Q: The target is holo-ACP synthase from Faecalibaculum rodentium: MIEGTGCDLVRISRIDRYLDQLETRILSQADRRLAAGFSRKRRLEFAAGRFALKESLVKAFHGTRTAGSFLIETGESGQPVVVGERLRISCSVSHDGEYAMAWVVVES

The starting design is an antibody Fv: VH: QVQLQQSGAELVKPGASVKISCKASGYTFTDYHMNWVKQRPGKGLEWIGQIDPERGSTNYNGKFKGKATLTADKSSSTAYMQFSSLTSEDSAVYFCARLDISDGSGMDYWGQGTTLTVSS VL: DIQMTQTTSSLSASLGDRVSISCRASQDLSGYLNWYQQKPDGTVKLLIHYAFFLQSGVPSRFSGSGFGTDYSLTITNLEQEDIATYFCQQAFGYPYTFGAGTKLEIK

Modelled complex:
Amino acid sequence: MIEGTGCDLVRISRIDRYLDQLETRILSQADRRLAAGFSRKRRLEFAAGRFALKESLVKAFHGTRTAGSFLIETGESGQPVVVGERLRISCSVSHDGEYAMAWVVVES
Amino acid sequence: QVQLQQSGAELVKPGASVKISCKASGYTFTDYHMNWVKQRPGKGLEWIGQIDPERGSTNYNGKFKGKATLTADKSSSTAYMQFSSLTSEDSAVYFCARLDISDGSGMDYWGQGTTLTVSS
Amino acid sequence: DIQMTQTTSSLSASLGDRVSISCRASQDLSGYLNWYQQKPDGTVKLLIHYAFFLQSGVPSRFSGSGFGTDYSLTITNLEQEDIATYFCQQAFGYPYTFGAGTKLEIK
């Protein structure tokens, strides 16, 4: 049964001047180490995707959870994985030049 | 135009109850949480709690549990806050504020405030 | 509860000045910090959400910065309309909490 869904769209130019601050706030320690090897363009896309994903999670849980309560890591294939949750969470992140988008489905 | 119109000032005696209203317009009422904030002179701002008008679920600051009751009426796009057993410590200005749960969960639009005076 | 500290209760500055208002949290907020302006007539307006995103319609002379526990609001080219009290607020965890406010006066 679907308990909730959420999506969020982030204009990448909105976060460009704040990239270092956003990375520190939104990425796990492991993801920050991973991103240190990226080009700036890839760092922006990666951070924007994680921000969009946290915002999508807040929407999927109907605002009953703060974004800070979710832990996101990078899976074996490079995909985002929401960890430590009882409910099944499926998510995807995509970007198209100027935007990043995330989508979340929460199932019981 | 997003607008939150609160009910007028209240002058009440200790021990009474009061119900403050917040009428929303210019947006889909059930798409946003409604928050309530207390302001006493010199005491700054205190968050009382929030209600999800779509689901009726509430989340209270523990300091106000048992004191304040939040409700919402979808058909009139109106949120309510009821206080019971009023004391002089409840004299304050009370705001309703719409919360956008995206982009850091900011209270992006505020009502004009309702002054409550509890006097013997 | 997360405590929010604004150590400066009031601040005087001249038109055209740059000022910064500080806010410190008792724990890491991960950027979930908002700034509000309360005008002398009591009206309240959100200026900054998520520590640095400017609300639509807010002048670009307002900016936010900070991370972890330390945040600031900066106002450049001060104008008469900037006379207000400024509050920080954390949205990281329940209950939401506010700083005590910093009153800005123009001399």
């Amino acid at each position: 049964m679907i308990e909730g869904t959420g999506c969020d769209l982030v204009r990448i130019s909105r976060i460009d001047r704040y990239l270092d601050q956003l990375e520190t706030r939104i990425l796990s320690q492991a993801d920050r180490r991973l991103a240190a090897g990226f080009s700036r363009k890839r760092r922006l896309e990666f951070a924007a995707g994680r921000f969009a994903l946290k915002e999508s999670l807040v929407k999927a849980f109907h605002g009953t959870r703060t974004a800070g309560s979710f832990l996101i890591e990078t899976g074996e294939s490079g995909q985002p994985v929401v960890v430590g949750e009882r409910l099944r969470i499926s998510c995807s992140v995509s970007h198209d030049g100027e935007y990043a988008m995330a989508w979340v489905v929460v199932e019981s | 135009q997003v607008q939150l119109q609160q009910s007028g000032a209240e002058l009440v005696k200790p021990g009474a109850s009061v119900k403050i209203s917040c009428k929303a317009s210019g947006y889909t009422f059930t798409d946003y949480h409604m928050n309530w904030v207390k302001q006493r002179p010199g005491k700054g701002l205190e968050w009382i709690g929030q209600i999800d008008p779509e689901r009726g679920s509430t989340n209270y600051n523990g300091k106000f549990k048992g004191k304040a009751t939040l409700t919402a009426d979808k058909s009139s796009s109106t949120a309510y806050m009821q206080f019971s057993s009023l004391t002089s410590e409840d004299s304050a200005v009370y705001f309703c504020a719409r919360l956008d749960i995206s982009d850091g969960s900011g209270m992006d639009y505020w009502g004009q405030g309702t002054t409550l005076t509890v006097s013997s | 509860d997360i405590q929010m500290t604004q150590t400066t209760s009031s601040l005087s500055a001249s038109l055209g000045d740059r000022v910064s208002i500080s806010c410190r949290a008792s724990q890491d907020l991960s950027g979930y910090l908002n700034w509000y302006q309360q005008k002398p007539d009591g009206t309240v307006k959100l200026l900054i959400h998520y520590a640095f995103f400017l609300q639509s319609g807010v002048p670009s002379r307002f900016s936010g910065s900070g991370f972890g526990t330390d945040y600031s609001l900066t106002i450049t080219n001060l104008e008469q309309e900037d006379i207000a009290t400024y509050f920080c607020q954390q949205a990281f965890g329940y209950p939401y909490t506010f700083g005590a406010g910093t009153k800005l006066e123009i001399k």

How does it sit on the target?

A: All structures and binding outcomes here are predictions from modelled complexes, not measurements. With each chain numbered sequentially, heavy His33, Arg55 and Ile101 gather around the target loop at His62 and Gly63. Light Tyr94, Phe92 and Tyr32 follow that stretch to target Gly68. Light Tyr50, Phe52 and Phe53 cover a helical patch that includes target Tyr18, Leu22 and Phe51.

Q: Take heavy aspartate 103 to arginine with light serine 30 to asparagine. Does binding drop?

A: Heavy Asp103 forms a salt bridge with target Arg14 and a backbone hydrogen bond to the like-charged Glu55; light Ser30 grazes target Arg25. Predicted binding holds steady, so the starting design remains the parent, the best so far. Heavy Arg103 pairs with target Asp8 and bonds to Leu9's backbone, while light His49 loses its hydrogen bond to target Arg14. Gains and losses may cancel.

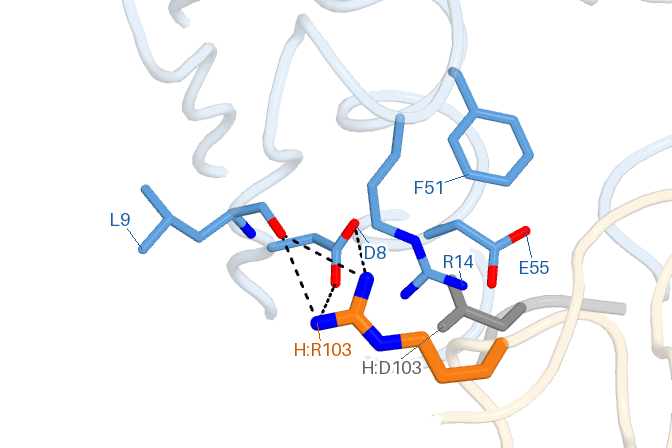
Heavy aspartate 103 to arginine, old side chain gray and new orange, with target Asp8, Arg14 and Glu55 in blue. The close-ups each come from a single predicted structure, whose polar contacts are dashed; the discussion ignores those that don't recur across predictions.

Q: Light Tyr50 rests against target Leu22 and Phe51. Does light tyrosine 50 to tryptophan at least match the parent?

A: No, it is predicted to fall short. The mutant has no reliable placement, but the larger ring may fit poorly against these helices.

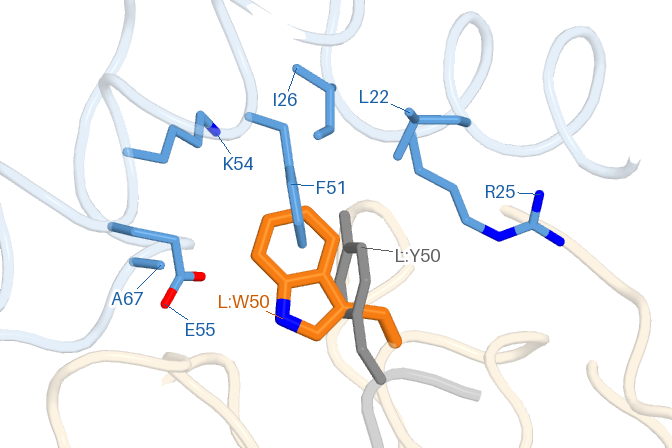
Light tyrosine 50 to tryptophan, with target Leu22, Ile26 and Phe51.

Q: Heavy His33 hydrogen-bonds to target His62's backbone and touches Gly63. Is heavy histidine 33 to serine better, worse or a tie?

A: Worse, as modelled. Its contacts are uncertain, though serine may be too short to reach that backbone.

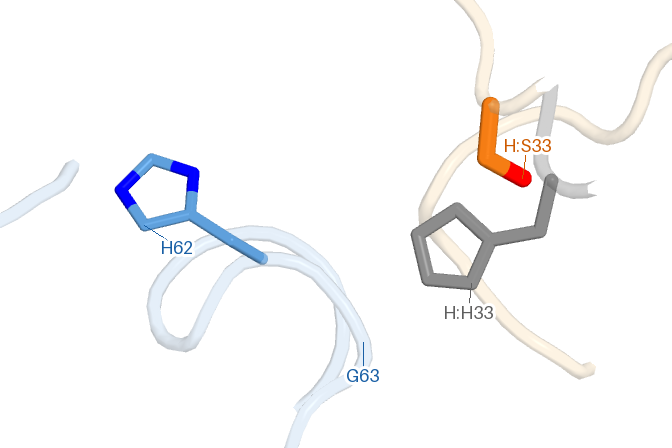
Heavy histidine 33 to serine, with target His62 and Gly63.

Q: Is light phenylalanine 92 to leucine neutral?

A: Light Phe92 lies against target Gly68, and its backbone bonds to target Thr66. The prediction is that the edit is probably detrimental. No clear pose emerges; a flat ring may cover glycine better than branched leucine does.

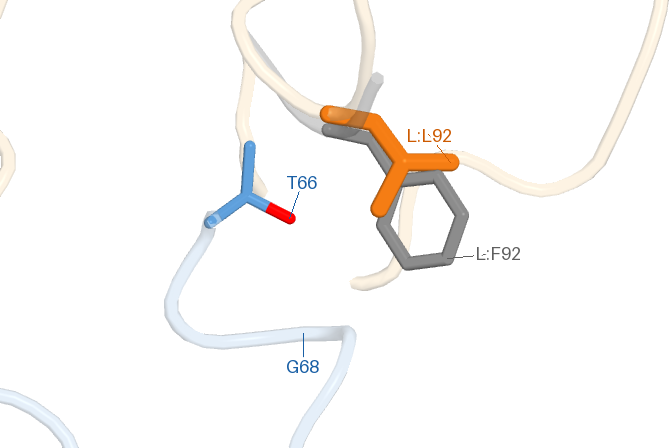
Light phenylalanine 92 to leucine, with target Thr66 and Gly68.

Q: Heavy Arg55 leans on target His62 and hydrogen-bonds to it. Is heavy arginine 55 to leucine favorable?

A: No, it is computed to be unfavorable. The new geometry is unsettled, but leucine lacks arginine's reach and polar tip, and either could matter.

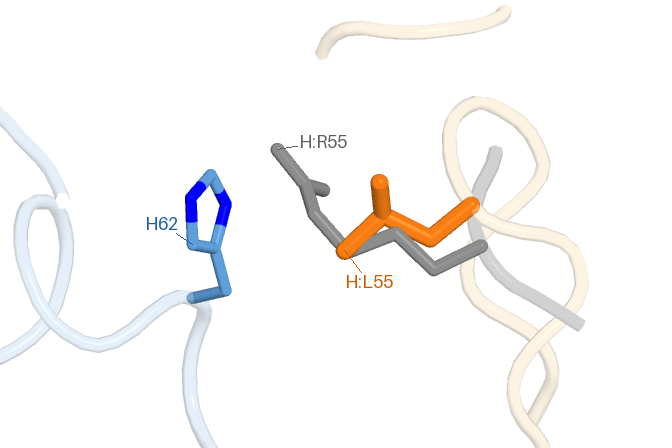
Heavy arginine 55 to leucine, with target His62.

Q: Might heavy serine 102 to tyrosine bind more poorly?

A: Heavy Ser102 only brushes target Glu55 and Lys59. Binding is expected to be similar, so the parent stays. The tyrosine contacts target Ile26, Phe51 and Ala67 and hydrogen-bonds with Lys54 and Glu55. The antibody also sits differently, which may offset those gains.

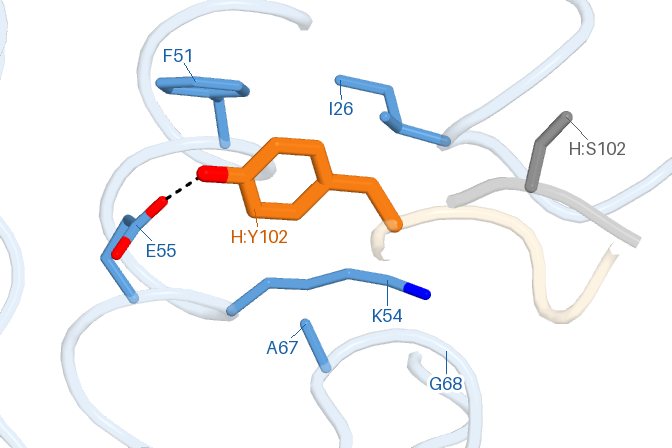
Heavy serine 102 to tyrosine, the parent laid onto the new pose, with target Ile26, Phe51, Lys54 and Glu55.

Q: Judge heavy serine 102 to histidine with light glycine 93 to tyrosine. Does binding drop?

A: Both old residues make marginal contact, the serine with target Glu55 and Lys59, the glycine with target Thr66. Predicted binding drops, with no dependable pose. A ring replacing glycine could crowd the light loop, but neither edit is isolated.

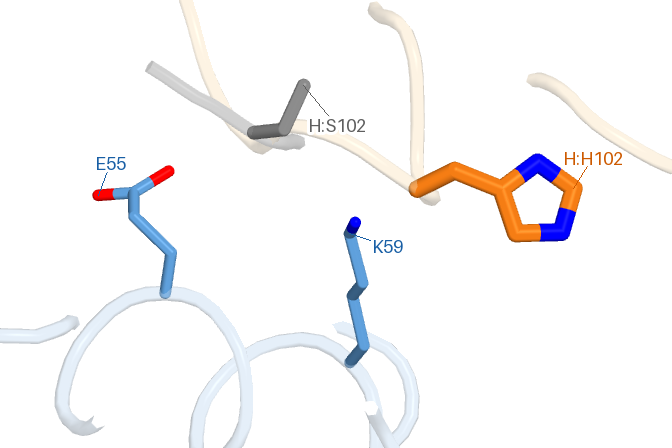
Heavy serine 102 to histidine, laid onto the parent's pose, with target Glu55 and Lys59.

Q: Does light tyrosine 32 to histidine with light phenylalanine 92 to glycine clear the parent's bar?

A: Light Tyr32 covers target Ala67 and Gly68, and light Phe92 meets target Thr66 and Gly68. The mutant falls short in the prediction. Its placement is unclear, but losing aromatic surface over these small residues is a plausible cost.

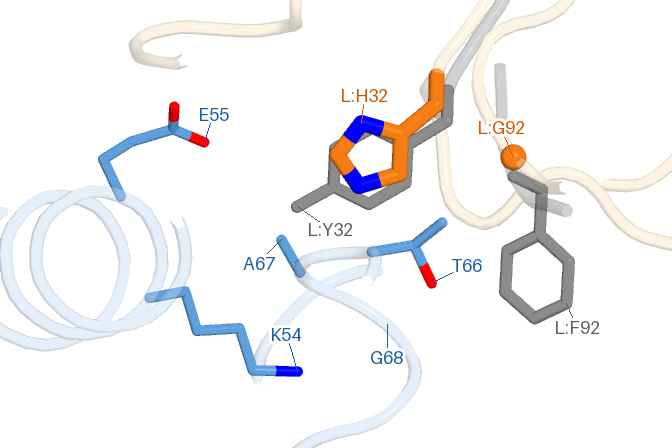
Light tyrosine 32 to histidine and phenylalanine 92 to glycine, with target Thr66, Ala67 and Gly68.

Q: Better, worse or tie for heavy arginine 55 to threonine with light histidine 49 to tyrosine?

A: The arginine hydrogen-bonds to target His62, and the histidine, a framework residue, to target Arg14. The predicted result is worse. Both bonds may be disturbed, though there is no trustworthy pose to show it.

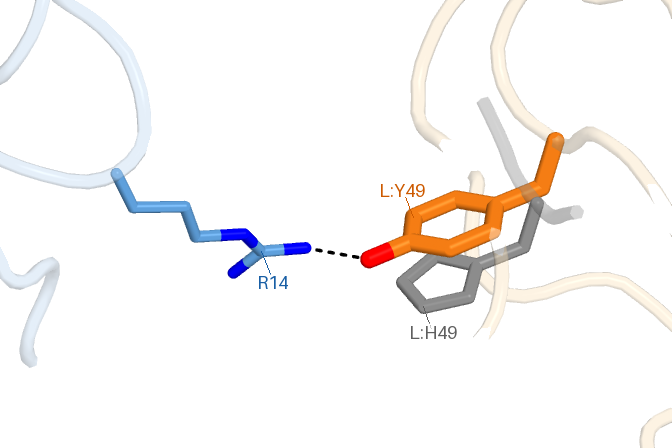
Light histidine 49 to tyrosine, with target Arg14.

Q: Light Tyr94 hydrogen-bonds to target Gly63's backbone. Is light tyrosine 94 to isoleucine neutral?

A: No, it is modelled as detrimental. Isoleucine removes both ring and hydroxyl, and with its contacts unresolved, this mutant alone cannot say which matters.

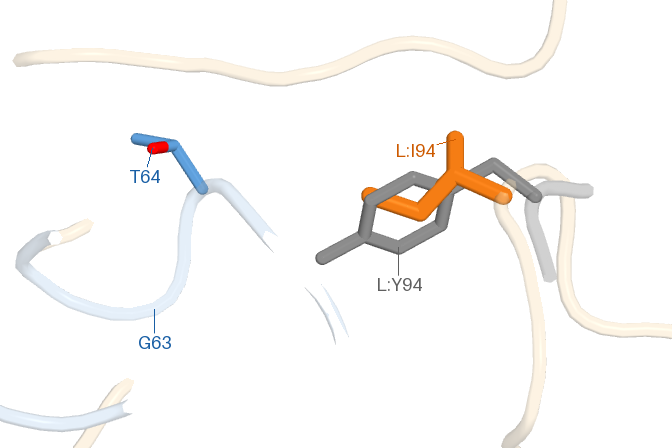
Light tyrosine 94 to isoleucine, with target Gly63 and Thr64.

Q: Is light phenylalanine 53 to tryptophan with light tyrosine 94 to asparagine favorable?

A: Light Phe53 nestles among target Arg14, Ile15, Tyr18 and Phe51, while light Tyr94 bonds to target Gly63. The pair is predicted to be unfavorable and has no settled pose. Crowding by tryptophan or loss of the tyrosine ring could be responsible.

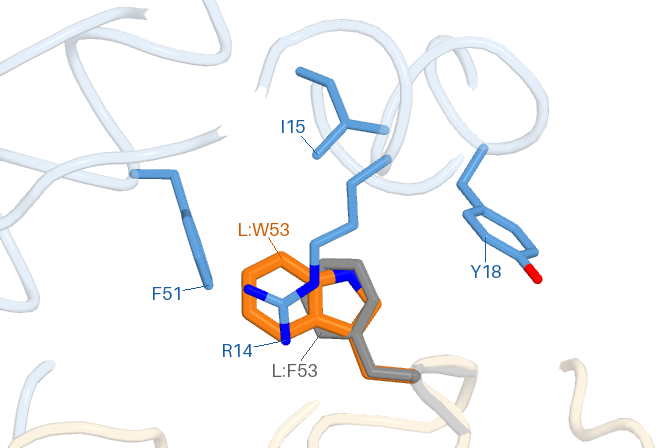
Light phenylalanine 53 to tryptophan, laid onto the parent's pose, with target Arg14, Ile15, Tyr18 and Phe51.

Q: Might heavy isoleucine 101 to tyrosine with light serine 30 to glutamate bind more poorly?

A: Heavy Ile101 touches target Val58, Lys59 and Gly63; light Ser30 skims target Arg25. The mutant is expected to bind better and becomes the parent. Heavy Tyr101 lies against target Val58, His62 and Gly63, while light Glu30 meets target Arg25 and forms a salt bridge with Lys54. Broader loop coverage and complementary charge may both help, despite lost hydrogen bonds from heavy Asp103 to target Glu55 and light His49 to target Arg14.

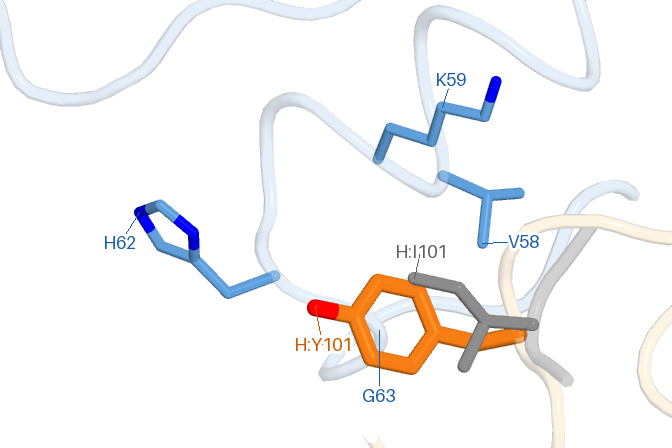
Heavy isoleucine 101 to tyrosine, with target Val58, Lys59, His62 and Gly63.

Q: Judge heavy aspartate 52 to asparagine. Does binding drop?

A: Heavy Asp52 scarcely reaches target His62. Predicted binding drops sharply, leaving no reliable pose. The direct contacts do not explain this; perhaps the charge organizes the antibody's own loop.

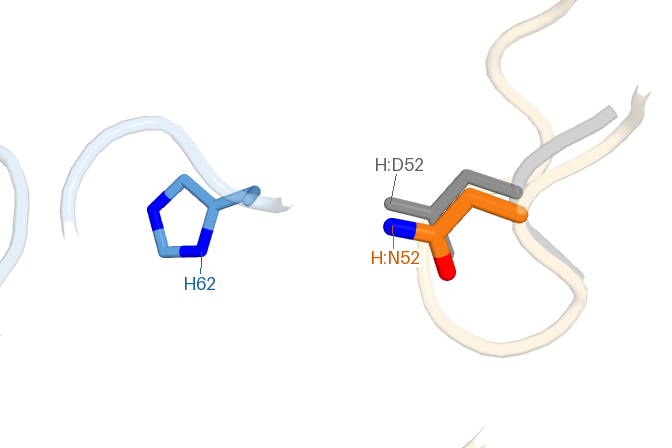
Heavy aspartate 52 to asparagine, with target His62.

Q: Does light glycine 93 to serine with light tyrosine 94 to phenylalanine at least match the parent?

A: Light Gly93 grazes target Thr66, and light Tyr94 now rests on it while bonding to target Gly63's backbone. The mutant is predicted to far surpass the parent and replaces it. Light Ser93 stays marginal, and light Phe94 keeps the Thr66 contact without the hydrogen bond. New bonds join heavy Asn59 to target Thr64's backbone, and the backbones of light Phe92 and target Gly68. The ring seems to matter more than the hydroxyl, and the loops may settle together better, though neither edit can take sole credit.

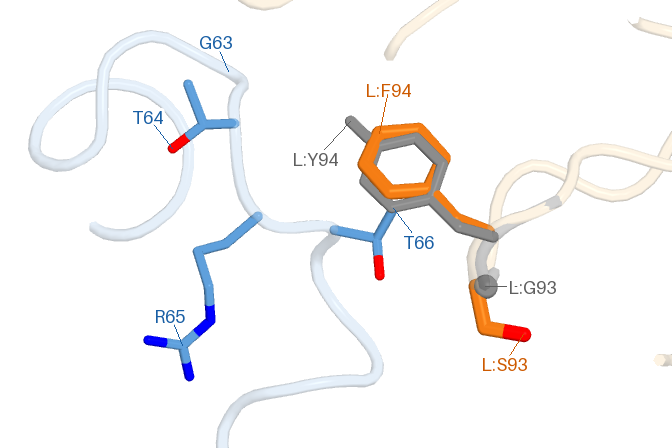
Light tyrosine 94 to phenylalanine and glycine 93 to serine, with target Gly63, Thr64 and Thr66.

Q: Heavy His33 still bonds to target His62's backbone and touches Gly63. Better, worse or tie for heavy histidine 33 to asparagine?

A: Better, by prediction, and it becomes the parent. Asparagine keeps the backbone bond. Heavy Asn59 and light Phe94 gain contact with target Thr64, while heavy Tyr101 leaves target Val58 and heavy Ser102 leaves target Lys59. Asparagine may offer the reach serine lacks with less bulk than histidine.

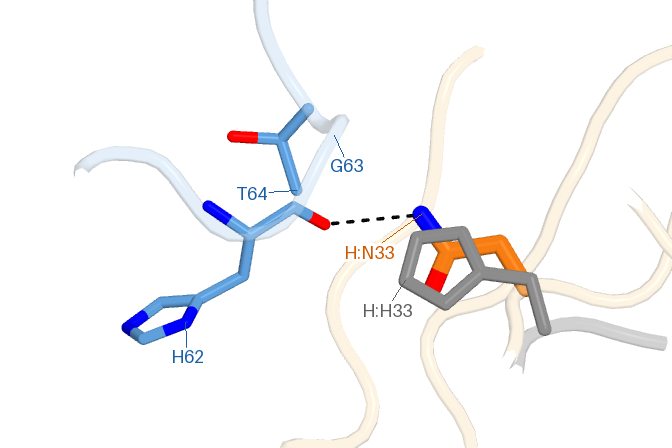
Heavy histidine 33 to asparagine, with target His62, Gly63 and Thr64.

Q: Is heavy arginine 55 to leucine with light glycine 31 to asparagine neutral?

A: Here heavy Arg55 rests on target His62, and light Gly31 bonds backbone to backbone with target Arg25. The pair is computed to be strongly detrimental. The leucine hardly reaches His62, and the asparagine touches Arg25 without that bond. Light Phe52 and Phe53 gain contact with target Tyr18, but light Asp28 loses its salt bridge to target Arg32, and light Glu30 and Tyr32 lose packing. Leucine is already unfavorable alone in the starting design; asparagine may also displace the light loop.

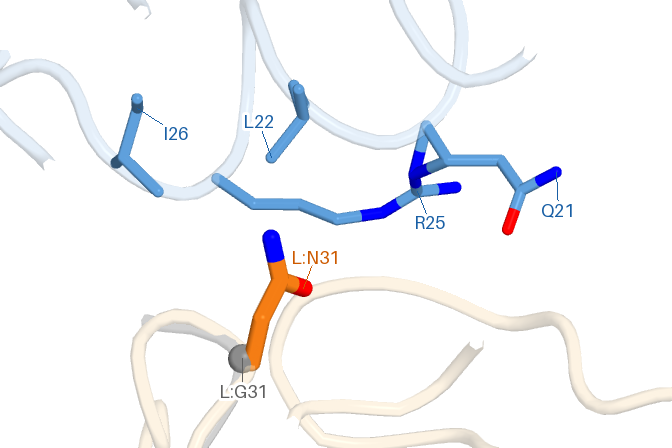
Light glycine 31 to asparagine, with target Leu22, Arg25 and Ile26.

Q: Is heavy tyrosine 101 to valine with heavy serine 105 to threonine favorable?

A: Heavy Tyr101 spans target Lys59, His62 and Gly63; heavy Ser105 brushes target Val58. The prediction is unfavorable. Valine keeps only Gly63, and threonine makes no consistent contact, so reduced loop coverage is a likely contributor.

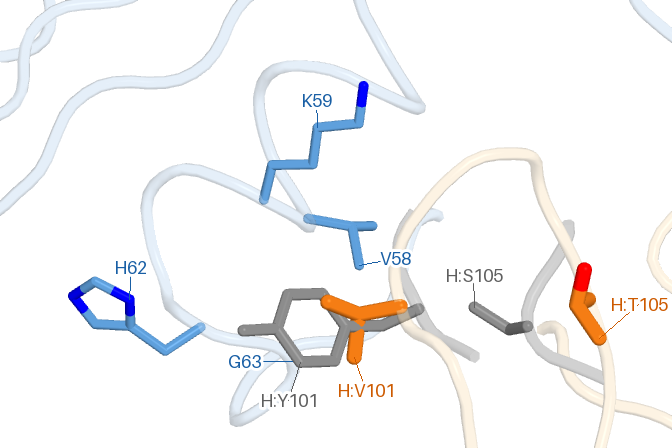
Heavy tyrosine 101 to valine and serine 105 to threonine, with target Val58, Lys59, His62 and Gly63.

Q: Which design comes out best?

A: It carries heavy Asn33 and Tyr101 with light Glu30, Ser93 and Phe94, and is predicted to bind far better than the start: VH: QVQLQQSGAELVKPGASVKISCKASGYTFTDYNMNWVKQRPGKGLEWIGQIDPERGSTNYNGKFKGKATLTADKSSSTAYMQFSSLTSEDSAVYFCARLDYSDGSGMDYWGQGTTLTVSS VL: DIQMTQTTSSLSASLGDRVSISCRASQDLEGYLNWYQQKPDGTVKLLIHYAFFLQSGVPSRFSGSGFGTDYSLTITNLEQEDIATYFCQQAFSFPYTFGAGTKLEIK

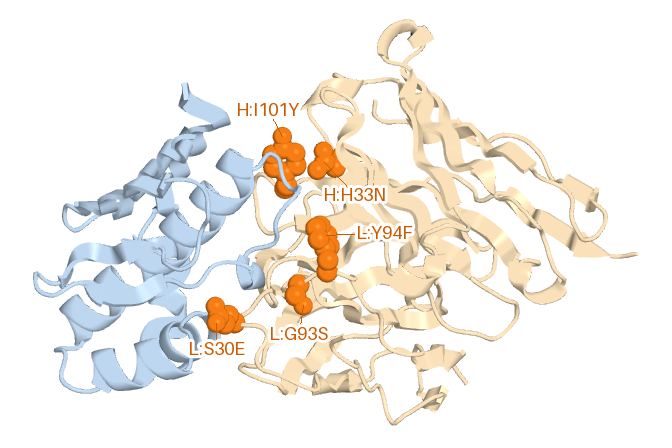
The final complex, target pale blue and binder pale orange, with side chains that differ from the start as orange spheres.

Q: What does this target want from a binder?

A: Along target His62 to Gly68, the predictions favor hydrogen bonds to the backbone, from heavy Asn33, Gln50 and Asn59, and aromatic cover, from heavy Tyr101 and light Tyr32, Phe92 and Phe94. They favor long heavy Arg55 beside target His62, and designs with acidic light Asp28 and Glu30 facing target Arg32 and Lys54.

They argue against neutralizing heavy Asp52, shortening heavy 33 to serine, removing the ring at light 94 or enlarging light Tyr50 to tryptophan. On paired edits alone, they also suggest keeping light Gly31 and Phe53, and a small residue at light 93. Extra contacts at heavy 102 bring no predicted gain by themselves.